# Mutating a nanobody against acetolactate synthase

The target is acetolactate synthase from Rhodobacterales, possibly just one domain of the protein. The site is a patch of strands, together with neighboring loops, part of a helix and the end of the chain. The binder is a 126-residue nanobody.

Target sequence: MHLSDVLLDNNPGELWVRFRFIAPKIGSDIGRIGYDVASVDMEHLCQTLAVTYVAKYELDAARVVISLSDRPIEFGRTSPDATQFFEAYRLEQSRCIWEGL

Starting nanobody: QVQLQESGGGLVQAGGSLRLSCAASGGTSGIGQMAWFRQAPGKAREFAAGIQVLEGPIDYEDSVKGRFTISRDNAKNTMYLQMNSLKPEDTAVYYCAAIRSGEWIPGVSASDVDYWGKGTQVTVSS

Here is the predicted structure of the unmutated complex.
């Protein structure tokens, strides 16, 4: 698993900071990491990587979005064969609060 | 306790257009995907279009691809279905659907749906 992109996205009308990861094992036939296990990893990535990044660059993030994909996908594109997981968080005093939509 | 309210249905001539809306309210935490399903008379409820609410991956059932466009306004918690080039075969009750998962599911089945709207009738006359 590795960080592919960090996007500062104002298109929703507020700042969403998107951390986009490539995680081949979520689409693997053998040893596949399912959504329930991956959701724990995504919260951990928010709490460690995203909190640090937002603080370092003094971002006023309304939302942090963590995404996992089994393969590279250009932002805003759909890939019918890809496995993708998404979670959204609100940052409150350096803590990731799961928000969804 | 998610509430989904559809609107925009009606009677239209073949070749015409309609735009459906689905407003989501209540406890929408954890909704990761929304979809439109439709149920023609005497048929099962079937997937028509779906959208991931955070990043926007989209999927369409083959018979509507190119004619229907799904979209979402995150500020209003509202999903839309623009239906163009309507055919009598599109006559159905259209249901808004919401799925509590961050997992993107292309071609979601009715059994994956956690919350349903009440439906809105679309009737296409020849």
């Amino acid at each position: 698993m590795h960080l592919s992109d960090v996007l500062l996205d104002n298109n929703p009308g507020e700042l969403w900071v998107r951390f986009r990861f490539i995680a081949p094992k979520i689409g693997s036939d053998i040893g596949r990491i399912g959504y329930d296990v991956a959701s724990v990893d995504m919260e951990h990535l928010c709490q460690t990587l995203a909190v640090t990044y937002v603080a370092k660059y003094e971002l006023d993030a309304a939302r942090v979005v963590i995404s996992l994909s089994d393969r590279p996908i250009e932002f805003g594109r759909t890939s019918p064969d890809a496995t993708q997981f998404f979670e959204a968080y609100r940052l409150e005093q350096s803590r990731c609060i799961w928000e969804g939509l | 306790q998610v509430q989904l309210q559809e609107s925009g249905g009606g009677l239209v001539q073949a070749g015409g257009s309609l735009r459906l809306s689905c407003a989501a309210s209540g406890g929408t935490s954890g909704i990761g995907q929304m979809a439109w399903f439709r149920q023609a008379p005497g048929k099962a409820r079937e997937f028509a279009a779906g959208i991931q609410v955070l990043e926007g991956p989209i999927d369409y059932e083959d018979s509507v691809k190119g004619r229907f466009t799904i979209s979402r306004d995150n500020a209003k918690n509202t999903m839309y279905l623009q239906m163009n080039s309507l055919k009598p075969e599109d006559t159905a009750v259209y249901y808004c659907a919401a799925i509590r998962s961050g997992e993107w599911i292309p071609g979601v089945s009715a059994s994956d749906v956690d919350y349903w709207g009440k439906g809105t009738q679309v009737t296409v006359s020849s």

Residues are numbered sequentially along each chain, not by an antibody scheme. All structures and binding outcomes here come from computational prediction, and none has been measured. Each mutant is made from, and compared with, the best design so far, called the reference. Mutations always refer to the nanobody.

## E55T

What happens when threonine replaces the CDR2 glutamate at position 55?

Result: E55T is predicted to impair binding severely. E55 forms a salt bridge with target R20 and lies against target F75 and F86, whereas the mutant cannot be placed reliably on the target. Threonine is shorter and uncharged, so it probably lacks both the reach and the attraction for R20. The starting design remains the reference.

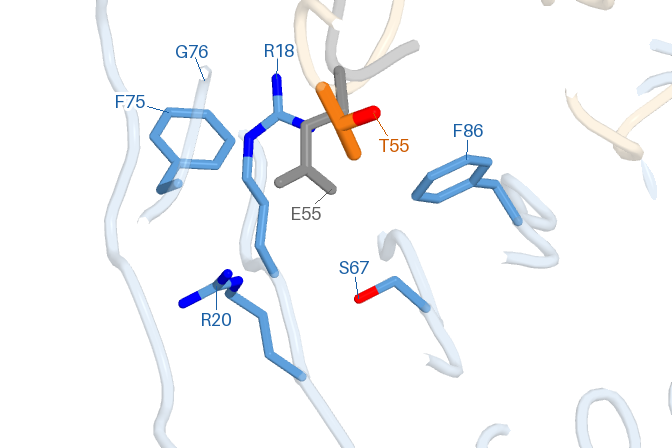
E55T near target R20, F75 and F86, with the old side chain in gray, the new one in orange and target residues in blue. In every panel, a dashed line is a polar contact in that particular model; some don't hold up in repeat predictions, and the text doesn't count them.

## G102V+E103V

How do two neighboring valines fare in CDR3?

Result: Predicted binding falls sharply, and the pair is dropped. The backbone of G102 hydrogen-bonds to target Y35 and to the backbone of target F86, while E103 rests against target Y35 and F85. With the valines, no dependable binding pose emerges. A branched side chain may crowd the close backbone pairing, or the loss of E103 may be responsible.

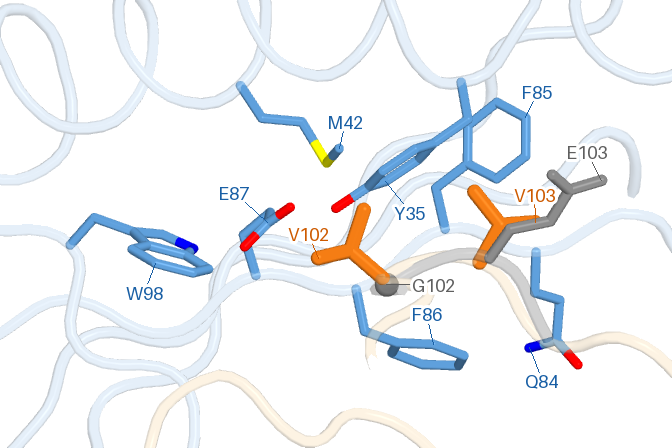
G102V+E103V laid onto the earlier design's pose, near target Y35, F85 and F86.

## W104F

What does a smaller aromatic ring do at CDR3 position 104?

Result: The mutation is predicted to impair binding and is not kept. W104 pairs its backbone with that of target Q84 and also lies against that residue. F104 preserves the hydrogen bond but loses the packing, which suggests that the broader tryptophan ring fills this spot better.

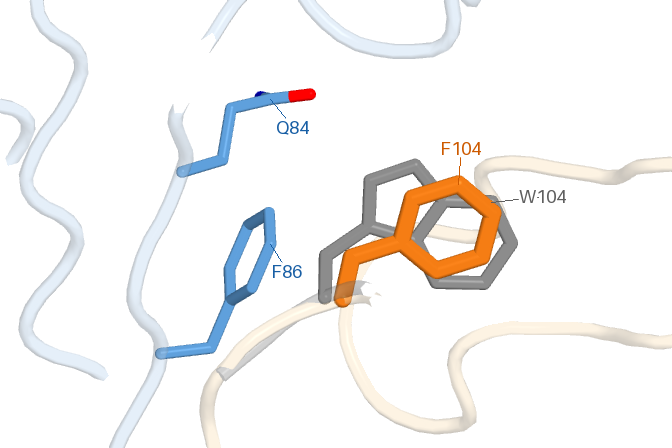
W104F beside target Q84 and F86.

## L54F+S101K

What follows from phenylalanine in CDR2 together with lysine in CDR3?

Result: A large loss of binding is predicted, so the reference stands. L54 nestles among target W16, V65, F86, E87 and A88, with a backbone hydrogen bond to target R18. Binder S101 only grazes target Y35. The mutant has no trustworthy pose. Both new side chains are larger, and either could disturb the fit.

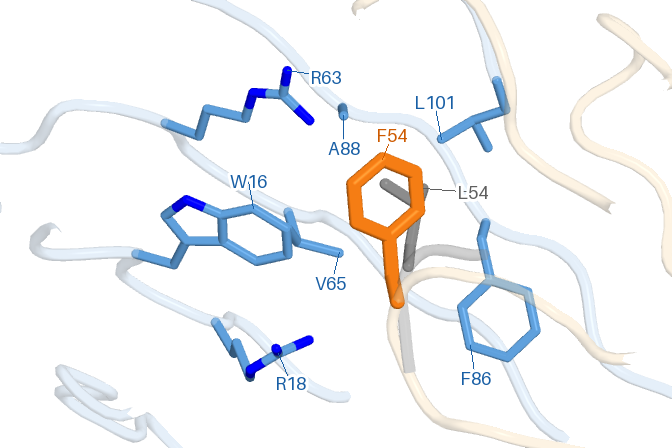
L54F among target W16, R18, V65, F86 and A88.

## S101R

How does arginine alone fare at CDR3 position 101?

Result: S101R is predicted to impair binding greatly and is discarded. The serine makes only a glancing contact with target Y35, yet replacing it leaves the pose uncertain. That contact hardly explains the loss. A long, positive side chain may not suit this part of the loop, which would also fit the lysine mutant.

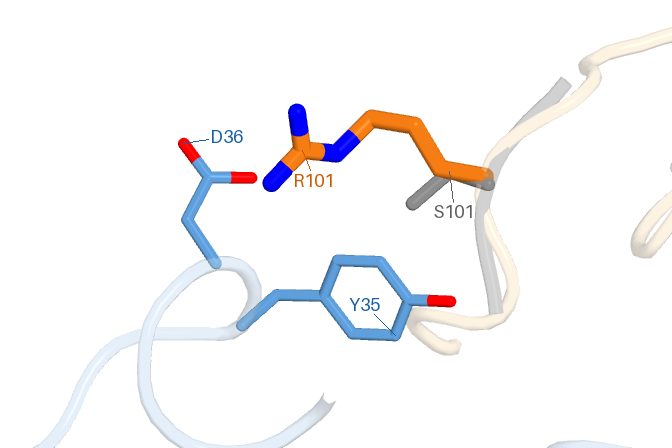
S101R near target Y35 and D36.

## I31L+R100L

What do leucines at position 31 in CDR1 and position 100 in CDR3 change?

Result: Predicted binding is about the same, and the reference is retained. Binder I31 packs against target L101, but L31 scarcely reaches it. Position 100 trades a faint touch on target W98 for packing against target L101, while binder V53 loses its contact there. The hydrophobic contact seems to be redistributed without a net gain.

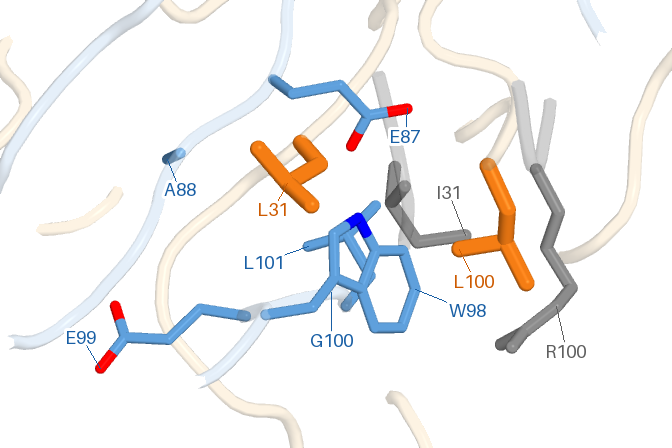
I31L+R100L near target W98 and L101.

## G30R

What happens when arginine replaces the CDR1 glycine at position 30?

Result: G30R is predicted to improve binding and becomes the reference. The glycine only skims target W98 through L101. Arginine forms a salt bridge with target E87 and lies against target W98, a plausible fit for a long side chain with a positive tip.

Elsewhere, binder P57 gains packing on target R77 and T78, and W104 gains a hydrogen bond to T78. Binder I58 loses its bond to T78, and V53 leaves target L101.

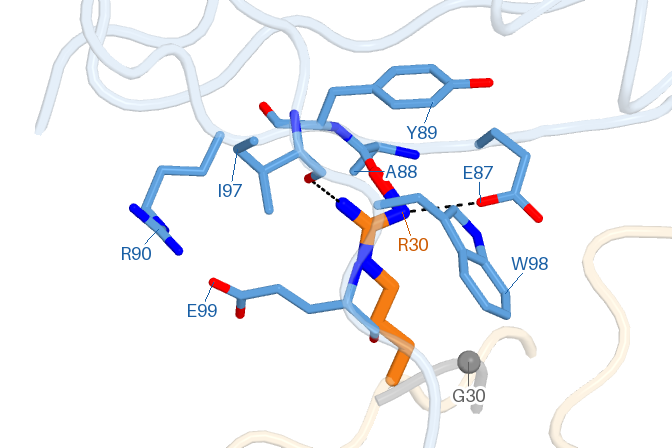
G30R beside target E87 and W98.

## Q52E+P57I

How does CDR2 respond to glutamate at 52 and isoleucine at 57?

Result: The pair is predicted to improve binding, and both mutations are carried forward. E52 packs against target F86, as the glutamine did. I57 keeps the proline's contacts with target R77, T78 and F86 and extends to G76, although binder W104 stops packing on target Q84. Fuller coverage of the target loop may help, but neither mutation can be credited alone.

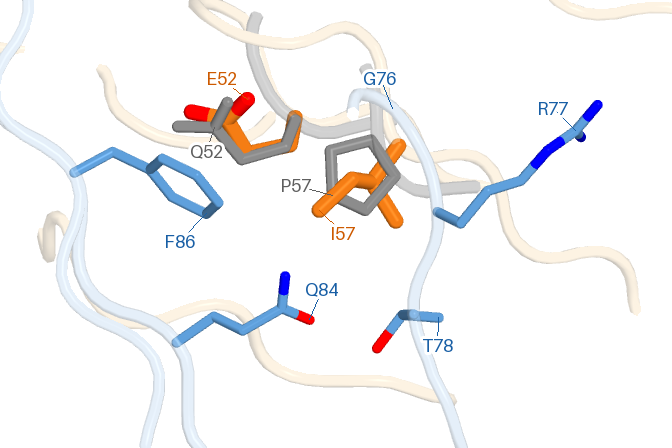
Q52E+P57I near target G76, R77, T78 and F86.

## T28Q+I99L

What comes of glutamine at CDR1 position 28 with leucine at CDR3 position 99?

Result: Binding is predicted to improve, making this mutant the reference. In the previous reference, T28 only brushes target L101, and Q28 is similarly loose against target W98 and G100. Binder position 99 has no persistent target contact with either side chain. The contacts do not explain the gain.

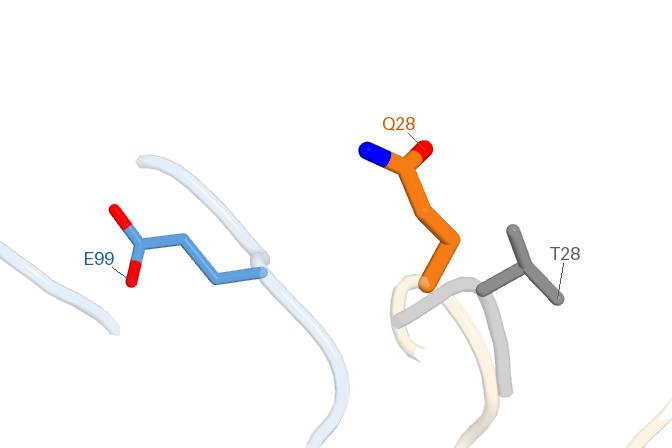
T28Q near target E99.

## L54I+I57L

What if leucine and isoleucine trade places in CDR2?

Result: The swap leaves predicted binding essentially unchanged and is not adopted. I54 keeps the leucine's contacts except for target W16, and L57 covers the same residues as I57. Binder W104 gains a hydrogen bond to target T78, while E103 slips off target Y35. Similar size and hydrophobicity probably make the exchange tolerable.

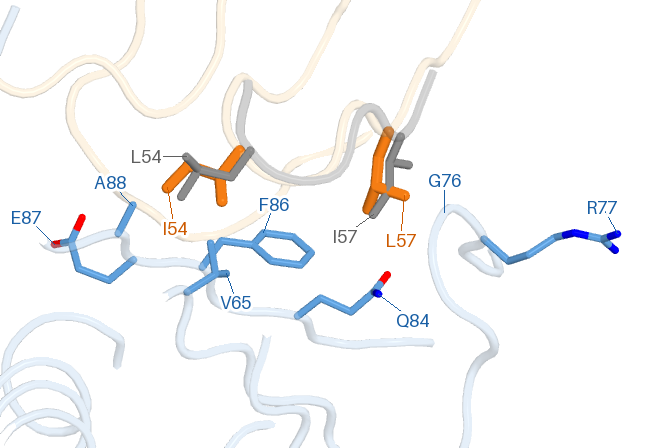
L54I+I57L near target V65, G76, R77, F86 and A88.

## S29I+I57Y

How do isoleucine at CDR1 position 29 and tyrosine at CDR2 position 57 fare together?

Result: They are predicted to impair binding markedly, and neither is kept. Position 29 retains its backbone pairing with target L101. Y57 keeps the isoleucine's packing, adds contact with target Q84, and hydrogen-bonds to Q84 and the backbone of R77. Binder Q28 also gains a bond to target G100.

However, binder E55 loses its packing and hydrogen bond at target G76, and E103 leaves target Y35. The large ring may displace its neighbors, though S29I could contribute too.

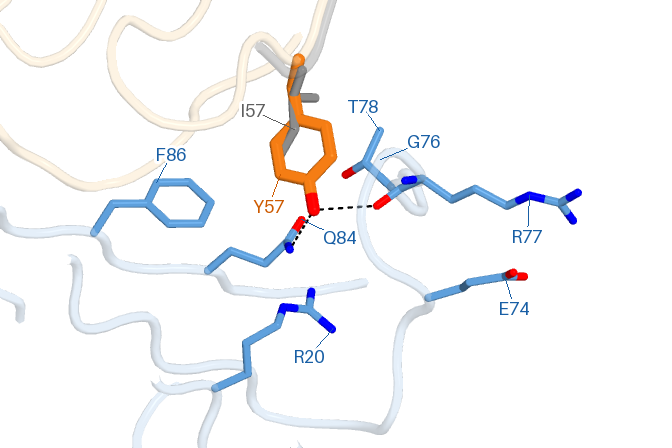
I57Y among target G76, R77, T78, Q84 and F86.

## L54F+G102N

What happens when phenylalanine at CDR2 position 54 accompanies asparagine at CDR3 position 102?

Result: Predicted binding is much weaker, so the reference stays. F54 keeps the backbone bond to target R18 but packs only on A88, giving up W16, V65, F86 and E87. N102 retains the backbone pairing with target F86, packs on Y35 and hydrogen-bonds to Y35 and E87.

Binder W104 gains contact with target T78, but E55 loses packing on G76 and E103 on Y35. A poorly seated phenylalanine is a plausible cause, although it is not tested alone.

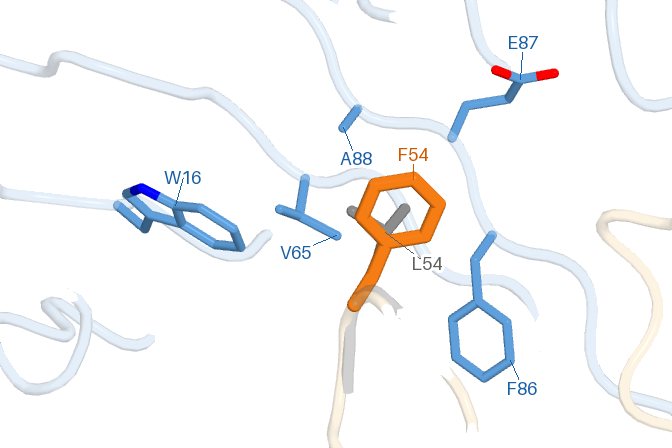
L54F beside target W16, V65, F86, E87 and A88.

## I57Q

What does a polar glutamine do at CDR2 position 57?

Result: I57Q is predicted to impair binding and is set aside. Glutamine hydrogen-bonds to target Q84 and the backbones of R77 and S79. It packs on Q84 in place of G76, R77, T78 and F86, and binder E55 loses its hold on target G76. The new polar bonds apparently fail to repay the lost packing.

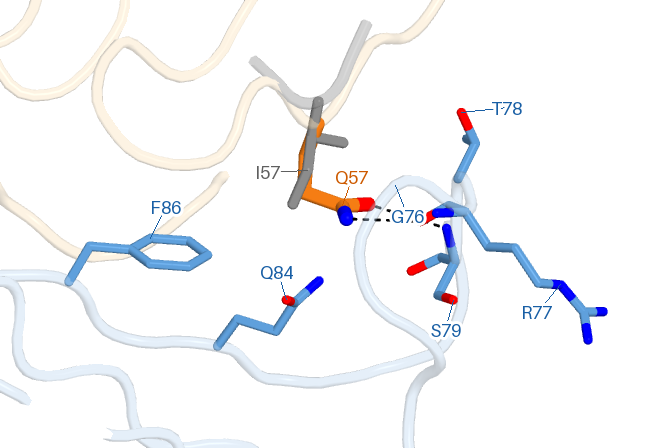
I57Q near target R77, T78, S79 and Q84.

## S29W+E55V

What is the effect of tryptophan at CDR1 position 29 with valine at CDR2 position 55?

Result: Weaker binding is predicted, and the reference is unchanged. W29 keeps the serine's backbone bond to target L101. V55 still touches target F75 and F86 but loses the salt bridge to R20 and the contacts with G76. As with E55T, the missing charge and reach are likely factors, though the tryptophan's share is unknown.

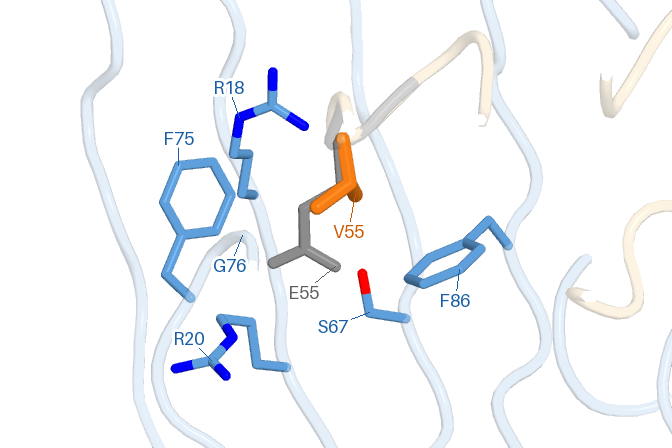
E55V near target R20, F75, G76 and F86.

## I57V

What happens when CDR2 position 57 is trimmed to valine?

Result: Predicted binding holds about level, and isoleucine stays. V57 still rests against target G76, R77 and T78 but no longer reaches F86, while binder W104 gains a hydrogen bond to T78. Nonpolar contact with the target loop seems to matter more here than reaching F86.

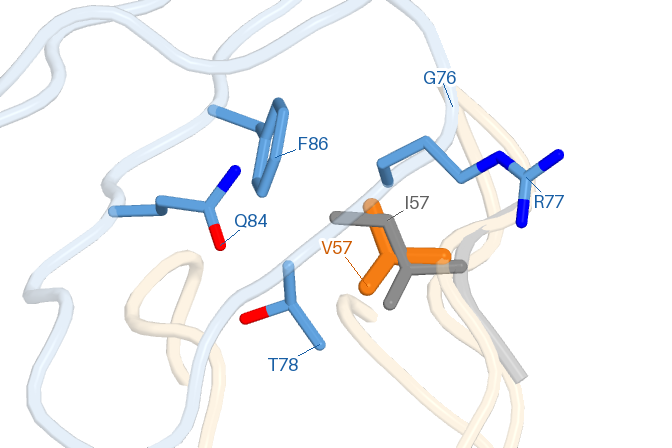
I57V beside target G76, R77, T78 and F86.

## E52L

How does leucine compare with glutamate at CDR2 position 52?

Result: E52L is predicted to impair binding, so glutamate is retained. Both side chains pack on target F86, and the differences lie elsewhere. Binder L54 loses target V65 and E103 loses target Y35, while framework N77 gains target L101 and W104 gains target T78. Leucine may shift how the nanobody sits, but its own contact does not explain the decline.

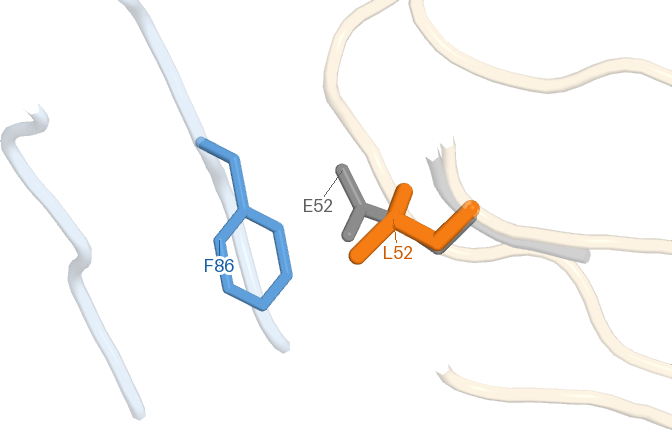
E52L beside target F86.

## L54M

What does a flexible methionine do at CDR2 position 54?

Result: This mutation is predicted to impair binding and is not carried forward. M54 keeps the backbone bond to target R18 and the packing on F86 and A88, but loses W16, V65 and E87. An unbranched chain appears to fill this hollow less well than leucine.

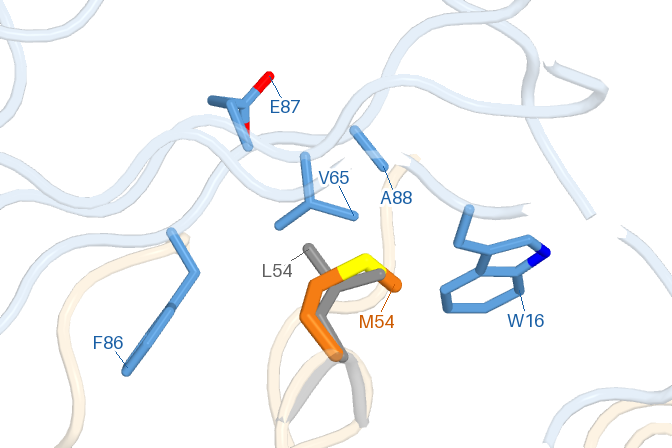
L54M among target W16, V65, F86, E87 and A88.

## I57S+W104F

What follows from serine at CDR2 position 57 with phenylalanine at CDR3 position 104?

Result: The combination is predicted to impair binding heavily and is dropped. S57 exchanges all of the isoleucine's packing for a hydrogen bond to target Q84, while F104 keeps its backbone pairing with Q84. Binder E55 leaves target G76 and bonds to S67, I58 bonds to target T78, and P106 meets target P80. Both mutations may contribute, given the earlier results for W104F and I57Q.

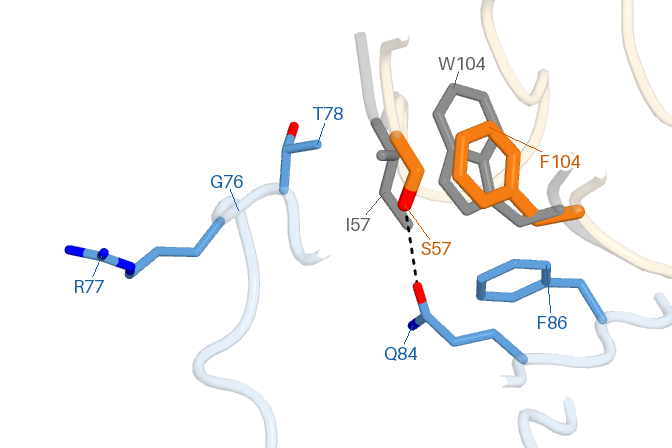
I57S+W104F near target G76, R77, T78, Q84 and F86.

## The best design

The best design carries T28Q+G30R+Q52E+P57I+I99L. It is predicted to bind far better than the starting nanobody, and its interface is modelled with confidence.

Final nanobody: QVQLQESGGGLVQAGGSLRLSCAASGGQSRIGQMAWFRQAPGKAREFAAGIEVLEGIIDYEDSVKGRFTISRDNAKNTMYLQMNSLKPEDTAVYYCAALRSGEWIPGVSASDVDYWGKGTQVTVSS

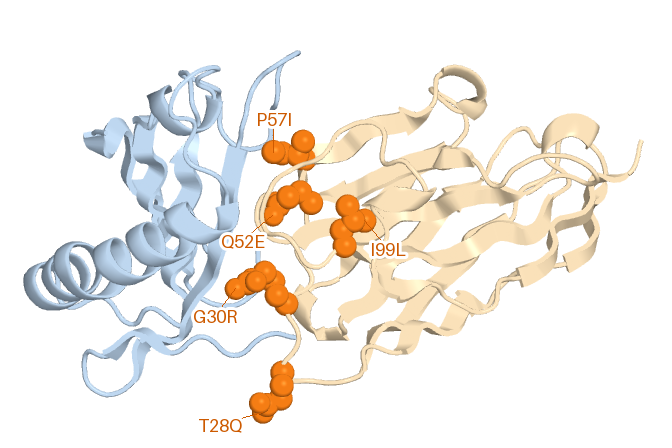
The whole final complex, with the target in pale blue, the binder in pale orange and the side chains that differ from the start as orange spheres.

## What this target wants from a binder

The predictions favor a CDR2 built around target F86. Binder position 54 suits leucine, or probably isoleucine, in the hollow by target V65 and A88. Position 55 favors glutamate for its salt bridge with target R20. Position 57 suits a medium-sized aliphatic side chain against target G76 through T78, and position 52 does better with glutamate than leucine.

In CDR1, the predictions favor arginine at 30, reaching target E87 and W98, with S29 and I31 holding target L101. In CDR3, they favor keeping S101, G102, E103 and W104. G102 and W104 pair with the target strand through their backbones, while E103 lies against target Y35 and F85 and, in the final model, forms a salt bridge with target R32.

The predictions argue against methionine at 54, short uncharged residues at 55, glutamine at 57, arginine at 101 and phenylalanine at 104. Phenylalanine at 54, tyrosine or serine at 57, and replacements for G102 also fare poorly, though only in combinations. On this surface, extra hydrogen bonds do not appear to make up for lost close packing.